Target: STAS/SEC14 domain-containing protein from *Hymenobacter* (possibly one domain of it).

Target sequence: MNPILVQDFLEISYRADLDLLVGRWLRPVELPEMQLGYQLLLDAAQVGSCRRWLLDVRRRQNTHQVGAHWMLTTWLPQLEPRLGGRTRLAYLLAPVYLRDEAADAAFPTLAYFADKPYVAERFTEENAAITWLSA

Starting binder: MEEEARRLLRELQEAAARGDAEAVERYARELLEVLLRMGRRDRMNKAIALVLTLYSFAIKHGRQDFLEMMYEYRRRLAAAN

Every structure and every change in binding described here is a computed prediction, not a measurement.

### Mutant 1: K46P and E68D

Problem: The starting design is the first parent. What happens when K46P goes into the binder's helix 3 and E68D into its helix 4?

Solution: The mutant is more likely to bind, by the model, and becomes the parent. The contacts don't explain why. Lys46 has no steady target contact, and Pro46 only grazes the target's Met1. Residue 68 touches nothing before or after. Elsewhere the binder even loses a few contacts, including the Arg40 hydrogen bond to the target's Tyr14. The pair is carried forward with its credit undivided.

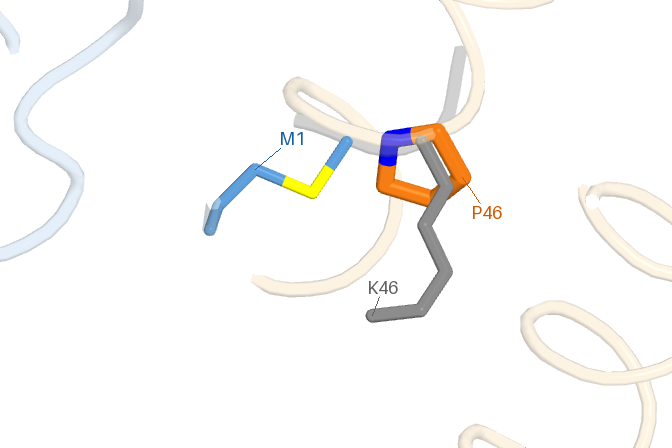
K46P in close-up, with the old side chain gray, the new one orange and the target's Met1 blue. These views use one predicted model apiece and draw its polar contacts as dashes; the discussion ignores those that don't recur across predictions.

### Mutant 2: R41M, V51W and L52I

Problem: Three swaps fall along helix 3 of the binder. How does the parent take R41M, V51W and L52I together?

Solution: Predicted binding is greatly reduced, so the parent stays. Met41 settles against the target's Ala16 and Asp19, where Arg41 made only light contact. Val51 sits on the target's Val47, but Trp51 leans on Asp43 instead. Ile52 keeps Ile4 and gains Val6, yet gives up Ile12 and Leu40. A likely factor is the bulk of tryptophan at a position that held a small valine, though the three swaps can't be separated.

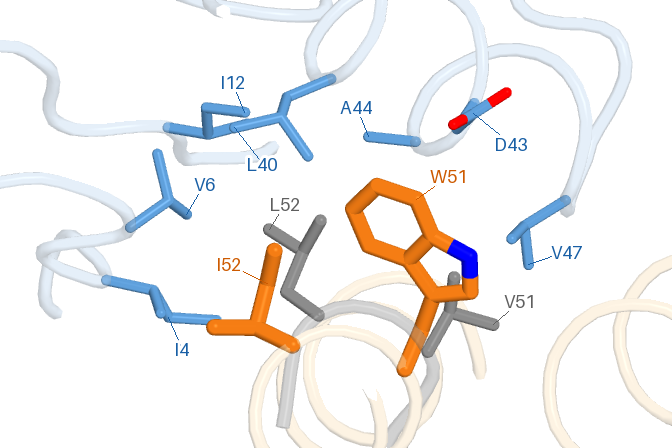
L52I and V51W beside the target's Ile4, Val6, Ile12, Leu40, Asp43, Ala44 and Val47.

### Mutant 3: R41I, N45D and A78G

Problem: R41I and N45D sit one turn apart on helix 3, and A78G lies on helix 4. Does the parent gain or lose by them?

Solution: The mutant comes out ahead in the prediction and becomes the new parent. Ile41 packs against the target's Ala16 and Asp19, which Arg41 met only loosely or not at all. Asn45 bonds to the backbone of the target's Tyr14; Asp45 bonds to the backbone of Met1 instead. Gly78, like Ala78, makes only light contact. The nonpolar isoleucine probably suits Ala16, but no single swap can claim the gain.

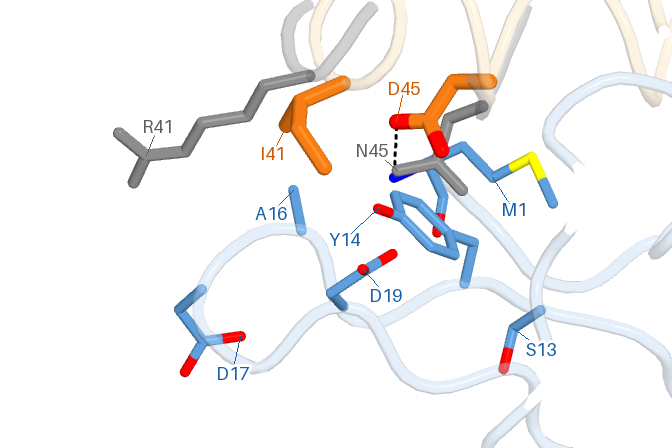
N45D and R41I beside the target's Met1, Ser13, Tyr14, Ala16, Asp17 and Asp19.

### Mutant 4: D45E and I48Q

Problem: Both swaps are on helix 3. Can the parent accept a longer acid at 45 and an amide at 48?

Solution: No: computed binding goes down sharply, and the parent is kept. The binder shifts on the target. Asp45's hydrogen bond to the backbone of Met1 disappears, leaving Glu45 in light contact. Ile48 packs on the target's Met1 and Ala44; Gln48 keeps Ala44 and bonds to its backbone, but loses Met1. A polar side chain probably fits this greasy spot poorly, even with a new hydrogen bond.

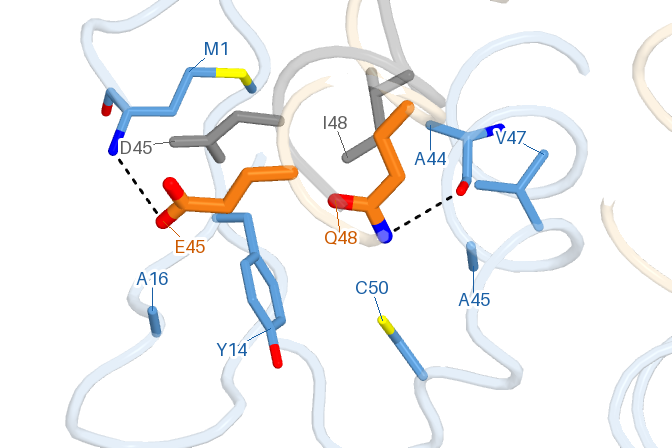
I48Q and D45E beside the target's Met1, Tyr14, Ala16, Ala44, Ala45, Val47 and Cys50.

### Mutant 5: R75A and L77Y

Problem: On helix 4, R75A removes a charge and L77Y adds an aromatic ring. Where does that leave the parent?

Solution: Well ahead of the mutant, which is strongly disfavored by the calculation. Arg75 makes only light contact with the target's Gln46, and Ala75 makes none. Tyr77 still packs on Val47, as Leu77 does, but the whole pose moves and Arg40 loses its salt bridge with the target's Asp19. The larger tyrosine may be pushing the binder out of place.

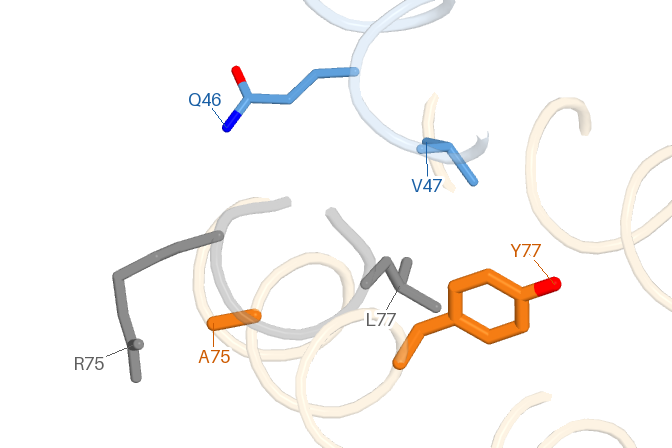
L77Y and R75A beside the target's Gln46 and Val47.

### Mutant 6: D45S and N81R

Problem: D45S is on helix 3, and N81R is in the loop at the binder's end. What do they do together?

Solution: Predicted binding is essentially unchanged, and the parent stays. Yet contacts are lost: Asp45's bond to the Met1 backbone goes, and so do Asn81's hydrogen bonds to Ser49 and to the backbone of Val47. Ser45 only brushes Tyr14, and Arg81 reaches nothing steadily. These polar contacts may add little, or the two swaps may offset each other.

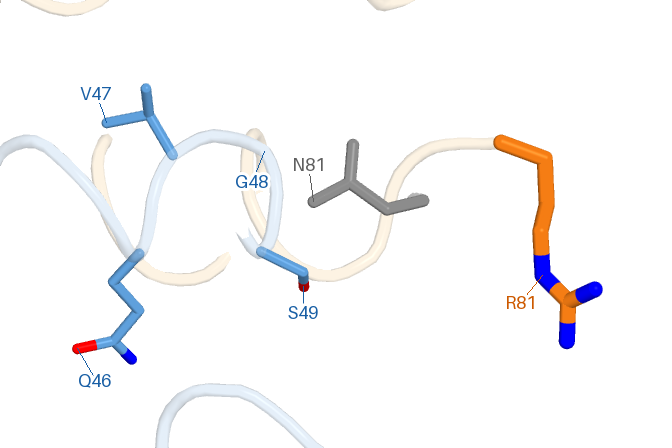
N81R beside the target's Gln46, Val47, Gly48 and Ser49.

### Mutant 7: R40Q and R74D

Problem: Two arginines change, one on helix 3 and one on helix 4. How does the parent fare with R40Q and R74D?

Solution: The mutant is far less likely to bind, by the model, so the parent remains. Arg40 holds a salt bridge with the target's Asp19 and a hydrogen bond to the Gly48 backbone; Gln40 has only light contacts. Arg74 pairs with the target's Asp43, whereas Asp74 sits near that same acid, although it gains a salt bridge with Arg82. Lost attraction at 40 and like charges at 74 are both plausible causes.

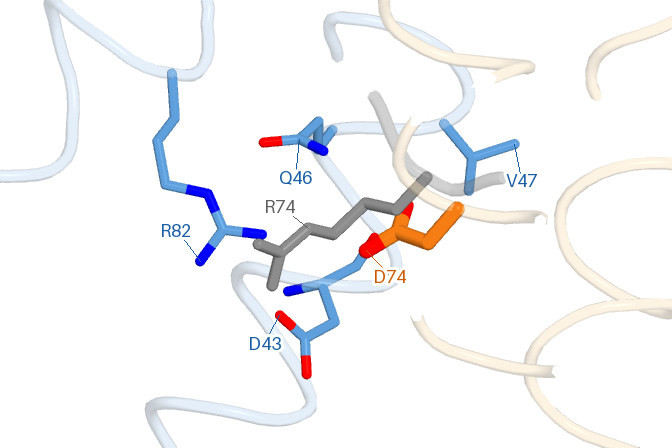
R74D beside the target's Asp43, Gln46, Val47 and Arg82.

### Mutant 8: D45K, Y55K and L77Y

Problem: D45K and Y55K put two lysines on helix 3, while L77Y returns on helix 4. Is the parent improved?

Solution: It is not; the mutant falls far behind in the prediction, and the parent holds. Tyr55 packs on the target's Leu36 and Leu40. Lys55 keeps Leu40 and gains a salt bridge with Asp43, but loses Leu36. Lys45 packs on Met1 and Tyr14 without Asp45's hydrogen bond. As in the earlier mutant with L77Y, the pose shifts and Arg40 loses Asp19, which makes Tyr77 a suspect but not a proven cause.

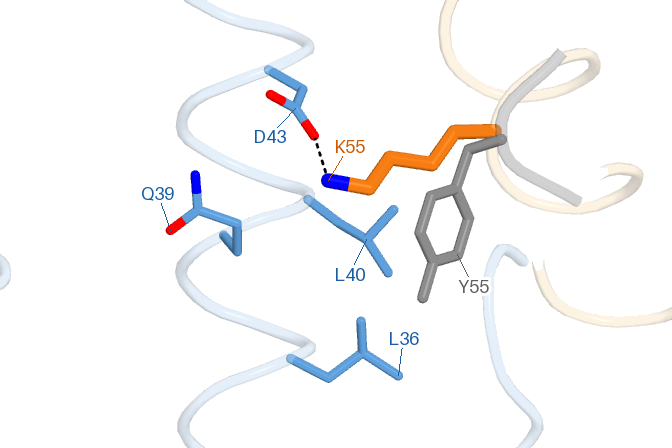
Y55K beside the target's Leu36, Gln39, Leu40 and Asp43.

### Mutant 9: A47L and L77N

Problem: A47L enlarges a helix 3 side chain, and L77N makes a helix 4 side chain polar. What follows?

Solution: Computed binding drops steeply, and the parent is retained. The mutant's placement is too uncertain for its new contacts to be read. In the parent, both Ala47 and Leu77 pack on the target's Val47. Extra bulk at 47, polarity at 77, or both could upset that nonpolar contact.

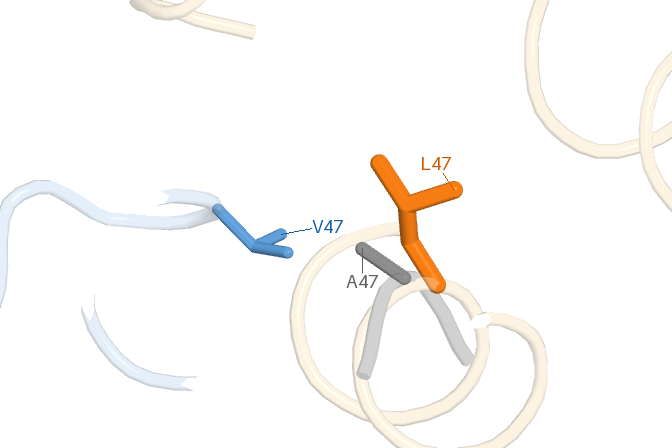
A47L beside the target's Val47.

### Mutant 10: R40K, A47M and A49F

Problem: All three swaps are on helix 3. Does keeping a positive charge at 40 help when 47 and 49 grow larger?

Solution: Not enough: the mutant is heavily disfavored by the calculation, and the parent stays. No reliable pose emerges. The parent has Arg40 on Asp19 and Gly48, Ala47 on Val47, and Ala49 lightly against Ile4. Since lysine keeps the charge, crowding from methionine and phenylalanine is a reasonable suspicion, though the lysine isn't cleared.

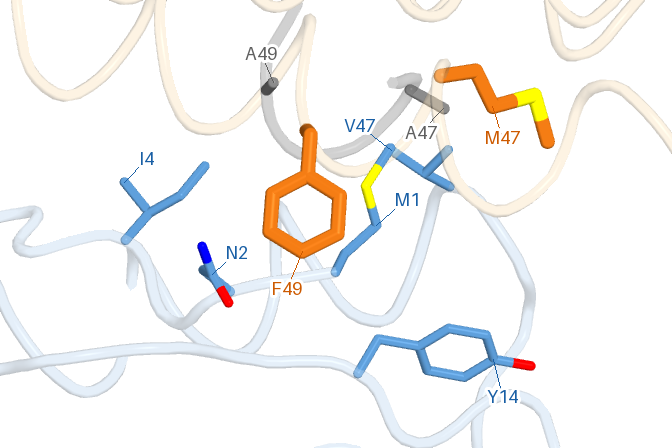
A49F and A47M beside the target's Met1, Asn2, Ile4, Tyr14 and Val47.

### Mutant 11: I48V and N81L

Problem: I48V trims a helix 3 side chain slightly, and N81L makes the end loop greasier. How does the parent compare?

Solution: The parent is better; the mutant is less likely to bind, by the model, though the drop is smaller than most so far. Val48 keeps the target's Ala44 but loses Met1. Leu81 still packs on Gly48 and Ser49 without Asn81's hydrogen bonds. Those bonds also vanish in the neutral N81R mutant, so the shorter valine is the likelier weakness.

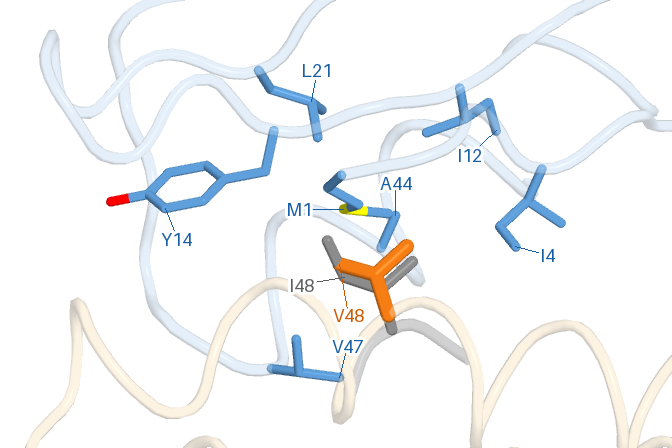
I48V beside the target's Met1, Ile4, Ile12, Tyr14, Leu21, Ala44 and Val47.

### Mutant 12: L32F and I59R

Problem: L32F is on helix 2 and I59R on helix 3. Do they matter to the parent?

Solution: Hardly: predicted binding is about the same, and the parent stays. Neither position has a steady target contact before or after, which fits the flat result.

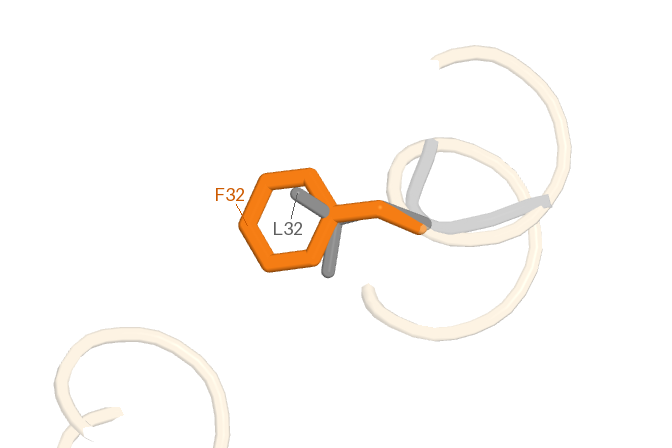
L32F, with no target residue close enough to be drawn.

### Mutant 13: R43A and R74A

Problem: R43A on helix 3 and R74A on helix 4 each remove a positive charge. What does the parent lose?

Solution: Very little, since the mutant comes out level in the prediction; the parent is kept. Residue 43 has no steady target contact either way. Arg74's salt bridge with Asp43 and hydrogen bond to Gln46 are gone, leaving Ala74 in light contact. Arg74 also sits near the target's Arg82, so its attraction to Asp43 may be partly cancelled.

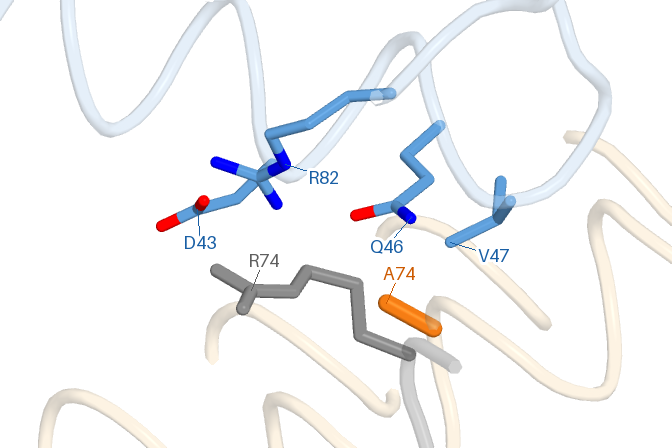
R74A beside the target's Asp43, Gln46, Val47 and Arg82.

### Mutant 14: D45F, Y55W and G78F

Problem: Aromatic rings enter at 45 and 55 on helix 3 and at 78 on helix 4. Can the parent hold them?

Solution: Apparently not, as predicted binding is greatly reduced and the parent stays. The mutant has no dependable pose. In the parent, Asp45 bonds to the Met1 backbone, Tyr55 packs on Leu36 and Leu40, and Gly78 lies lightly against the target. Added bulk is a plausible problem, most of all where glycine was, but the swaps aren't separated.

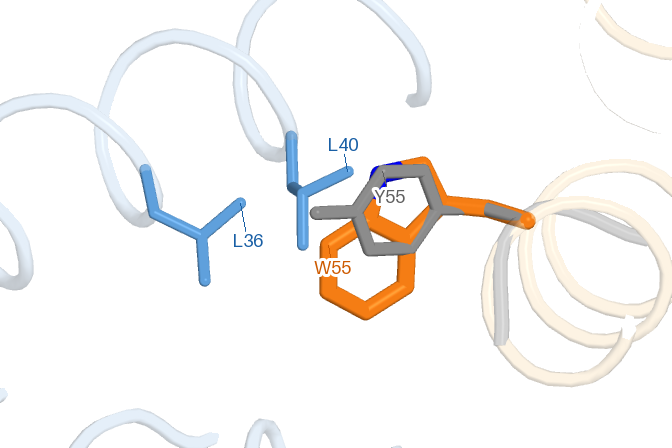
Y55W laid onto the earlier design's pose, beside the target's Leu36 and Leu40.

### Mutant 15: R40F, R74N and N81V

Problem: R40F is on helix 3, R74N on helix 4 and N81V in the end loop. What becomes of the parent's polar contacts?

Solution: They can't be traced, because the mutant's pose is unreliable; it falls far behind in the prediction, and the parent remains. Arg40 pairs with Asp19, Arg74 with Asp43, and Asn81 bonds to Ser49 and the Val47 backbone. Losing those contacts at 74 or 81 is tolerated in other mutants, so the uncharged phenylalanine at 40 draws the most suspicion.

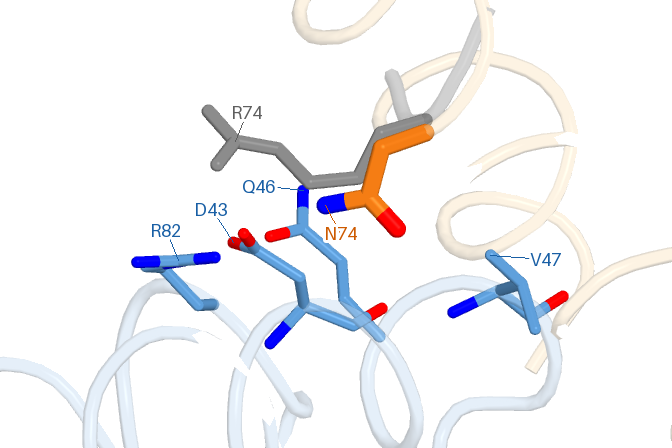
R74N laid onto the earlier design's pose, beside the target's Asp43, Gln46, Val47 and Arg82.

### Mutant 16: A47G, I48L and M70Y

Problem: A47G and I48L are neighbors on helix 3, and M70Y is on helix 4. Does the set suit the parent?

Solution: Computed binding goes down by a large margin, so the parent stays. Tyr70 gains a hydrogen bond to the target's Asp43, where Met70 made light contact. Gly47 barely meets Val47, and Leu48 trades Met1 for Val47 while keeping Ala44. The new polar contact evidently doesn't make up for the changes in nonpolar packing.

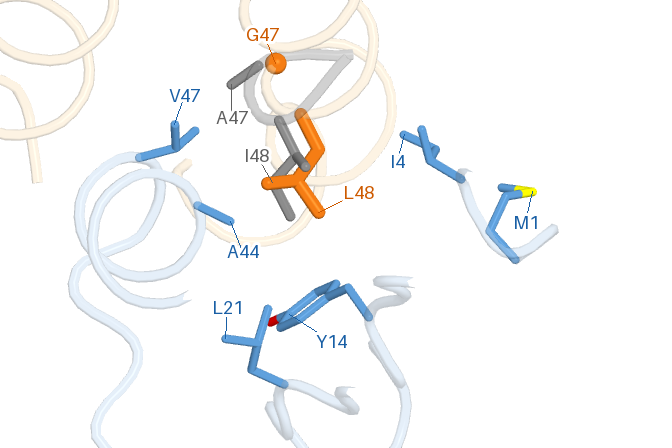
I48L and A47G beside the target's Met1, Ile4, Tyr14, Leu21, Ala44 and Val47.

### Mutant 17: R40T and N81Y

Problem: R40T shortens a helix 3 side chain, and N81Y puts a ring in the end loop. Does the parent keep its footing?

Solution: The binder shifts, and the mutant is far less likely to bind, by the model; the parent is kept. Neither Thr40 nor Tyr81 has a steady target contact. Gone are Arg40's salt bridge with Asp19 and Ile41's packing on Ala16 and Asp19. Threonine has no charge to offer Asp19, a probable part of the loss.

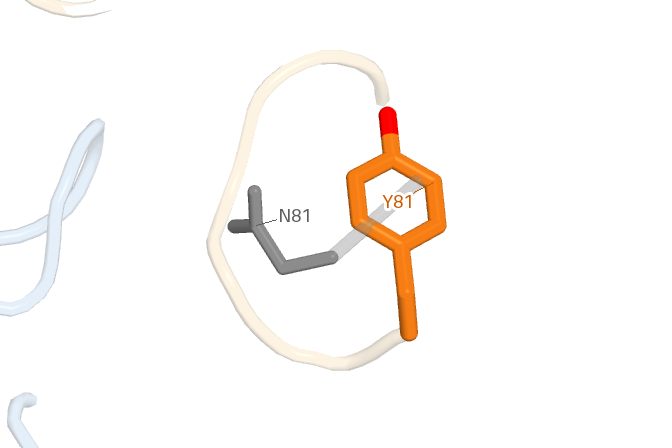
N81Y with the old binder laid onto the new pose, and no target residue close enough to be drawn.

### Mutant 18: I48R and L77H

Problem: I48R on helix 3 and L77H on helix 4 both replace greasy side chains. How does the parent respond?

Solution: Badly: the swaps are strongly disfavored by the calculation, and the parent stays. No trustworthy pose is found. Ile48 packs on the target's Met1 and Ala44, and Leu77 on Val47. A charged arginine and a polar histidine are probably poor matches for those nonpolar contacts.

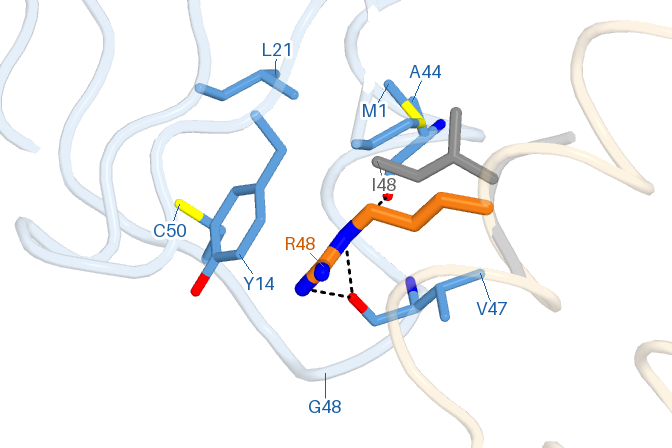
I48R beside the target's Met1, Tyr14, Leu21, Ala44, Val47, Gly48 and Cys50.

### Mutant 19: R40N and I41Y

Problem: These neighboring swaps are on helix 3. Can R40N and I41Y replace the parent's pair?

Solution: Predicted binding is again much reduced, and the parent stands. Asn40 has no steady contact, so the link to Asp19 is lost. Tyr41 only skims Ala16, where Ile41 packs firmly. Met44 and Ala47 also lose Val47. Missing charge at 40 and a larger ring at 41 may both contribute.

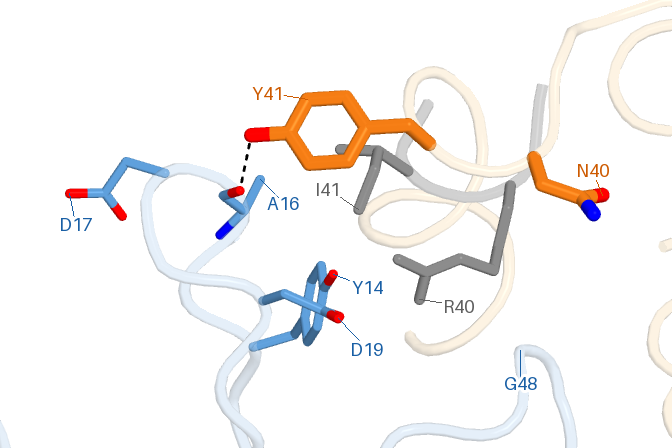
I41Y and R40N beside the target's Tyr14, Ala16, Asp17, Asp19 and Gly48.

### The overall best

The last parent is the best design overall, with K46P, E68D, R41I, N45D and A78G. Its predicted gain over the start is large.

Final binder: MEEEARRLLRELQEAAARGDAEAVERYARELLEVLLRMGRIDRMDPAIALVLTLYSFAIKHGRQDFLDMMYEYRRRLGAAN

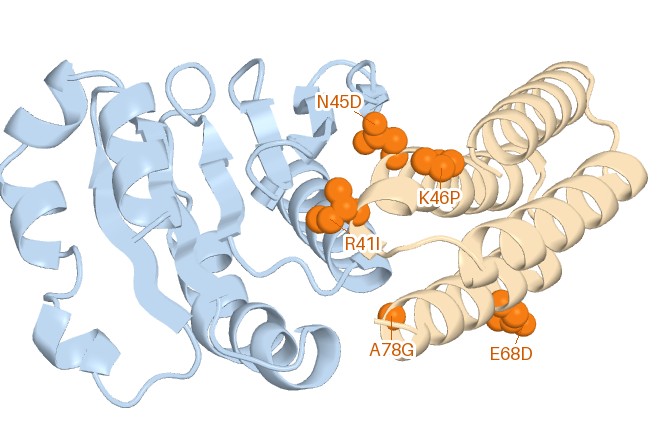
The whole final complex, with the target pale blue, the binder pale orange and the side chains changed from the start as orange spheres.

### What this target wants from a binder

The predictions favor a mostly nonpolar helix 3 against the target's Met1, Leu36, Leu40, Ala44 and Val47, fixed at one end by a charge.

At 40, they favor arginine, which reaches Asp19 and Gly48. Glutamine, lysine, phenylalanine, threonine and asparagine all appear in much weaker mutants, always with other swaps. At 48, isoleucine is favored: valine comes with a moderate loss, and leucine, glutamine and arginine with large ones. Position 47 seems to want alanine, neither larger nor smaller. Position 77 seems to want leucine, not tyrosine, asparagine or histidine. Tyrosine at 55 and isoleucine at 41 also look worth keeping, on thinner evidence.

Other positions look more forgiving. Serine at 45, alanine at 74 and arginine at 81 each appear in a neutral pair, though an acid at 74, facing Asp43, is best avoided. Swaps at 32, 43 and 59, away from the target, change little. The benefit of K46P with E68D remains unexplained.

Above all, the predictions advise against polar or oversized side chains in the nonpolar center, and against counting on one new hydrogen bond or salt bridge to repay lost packing.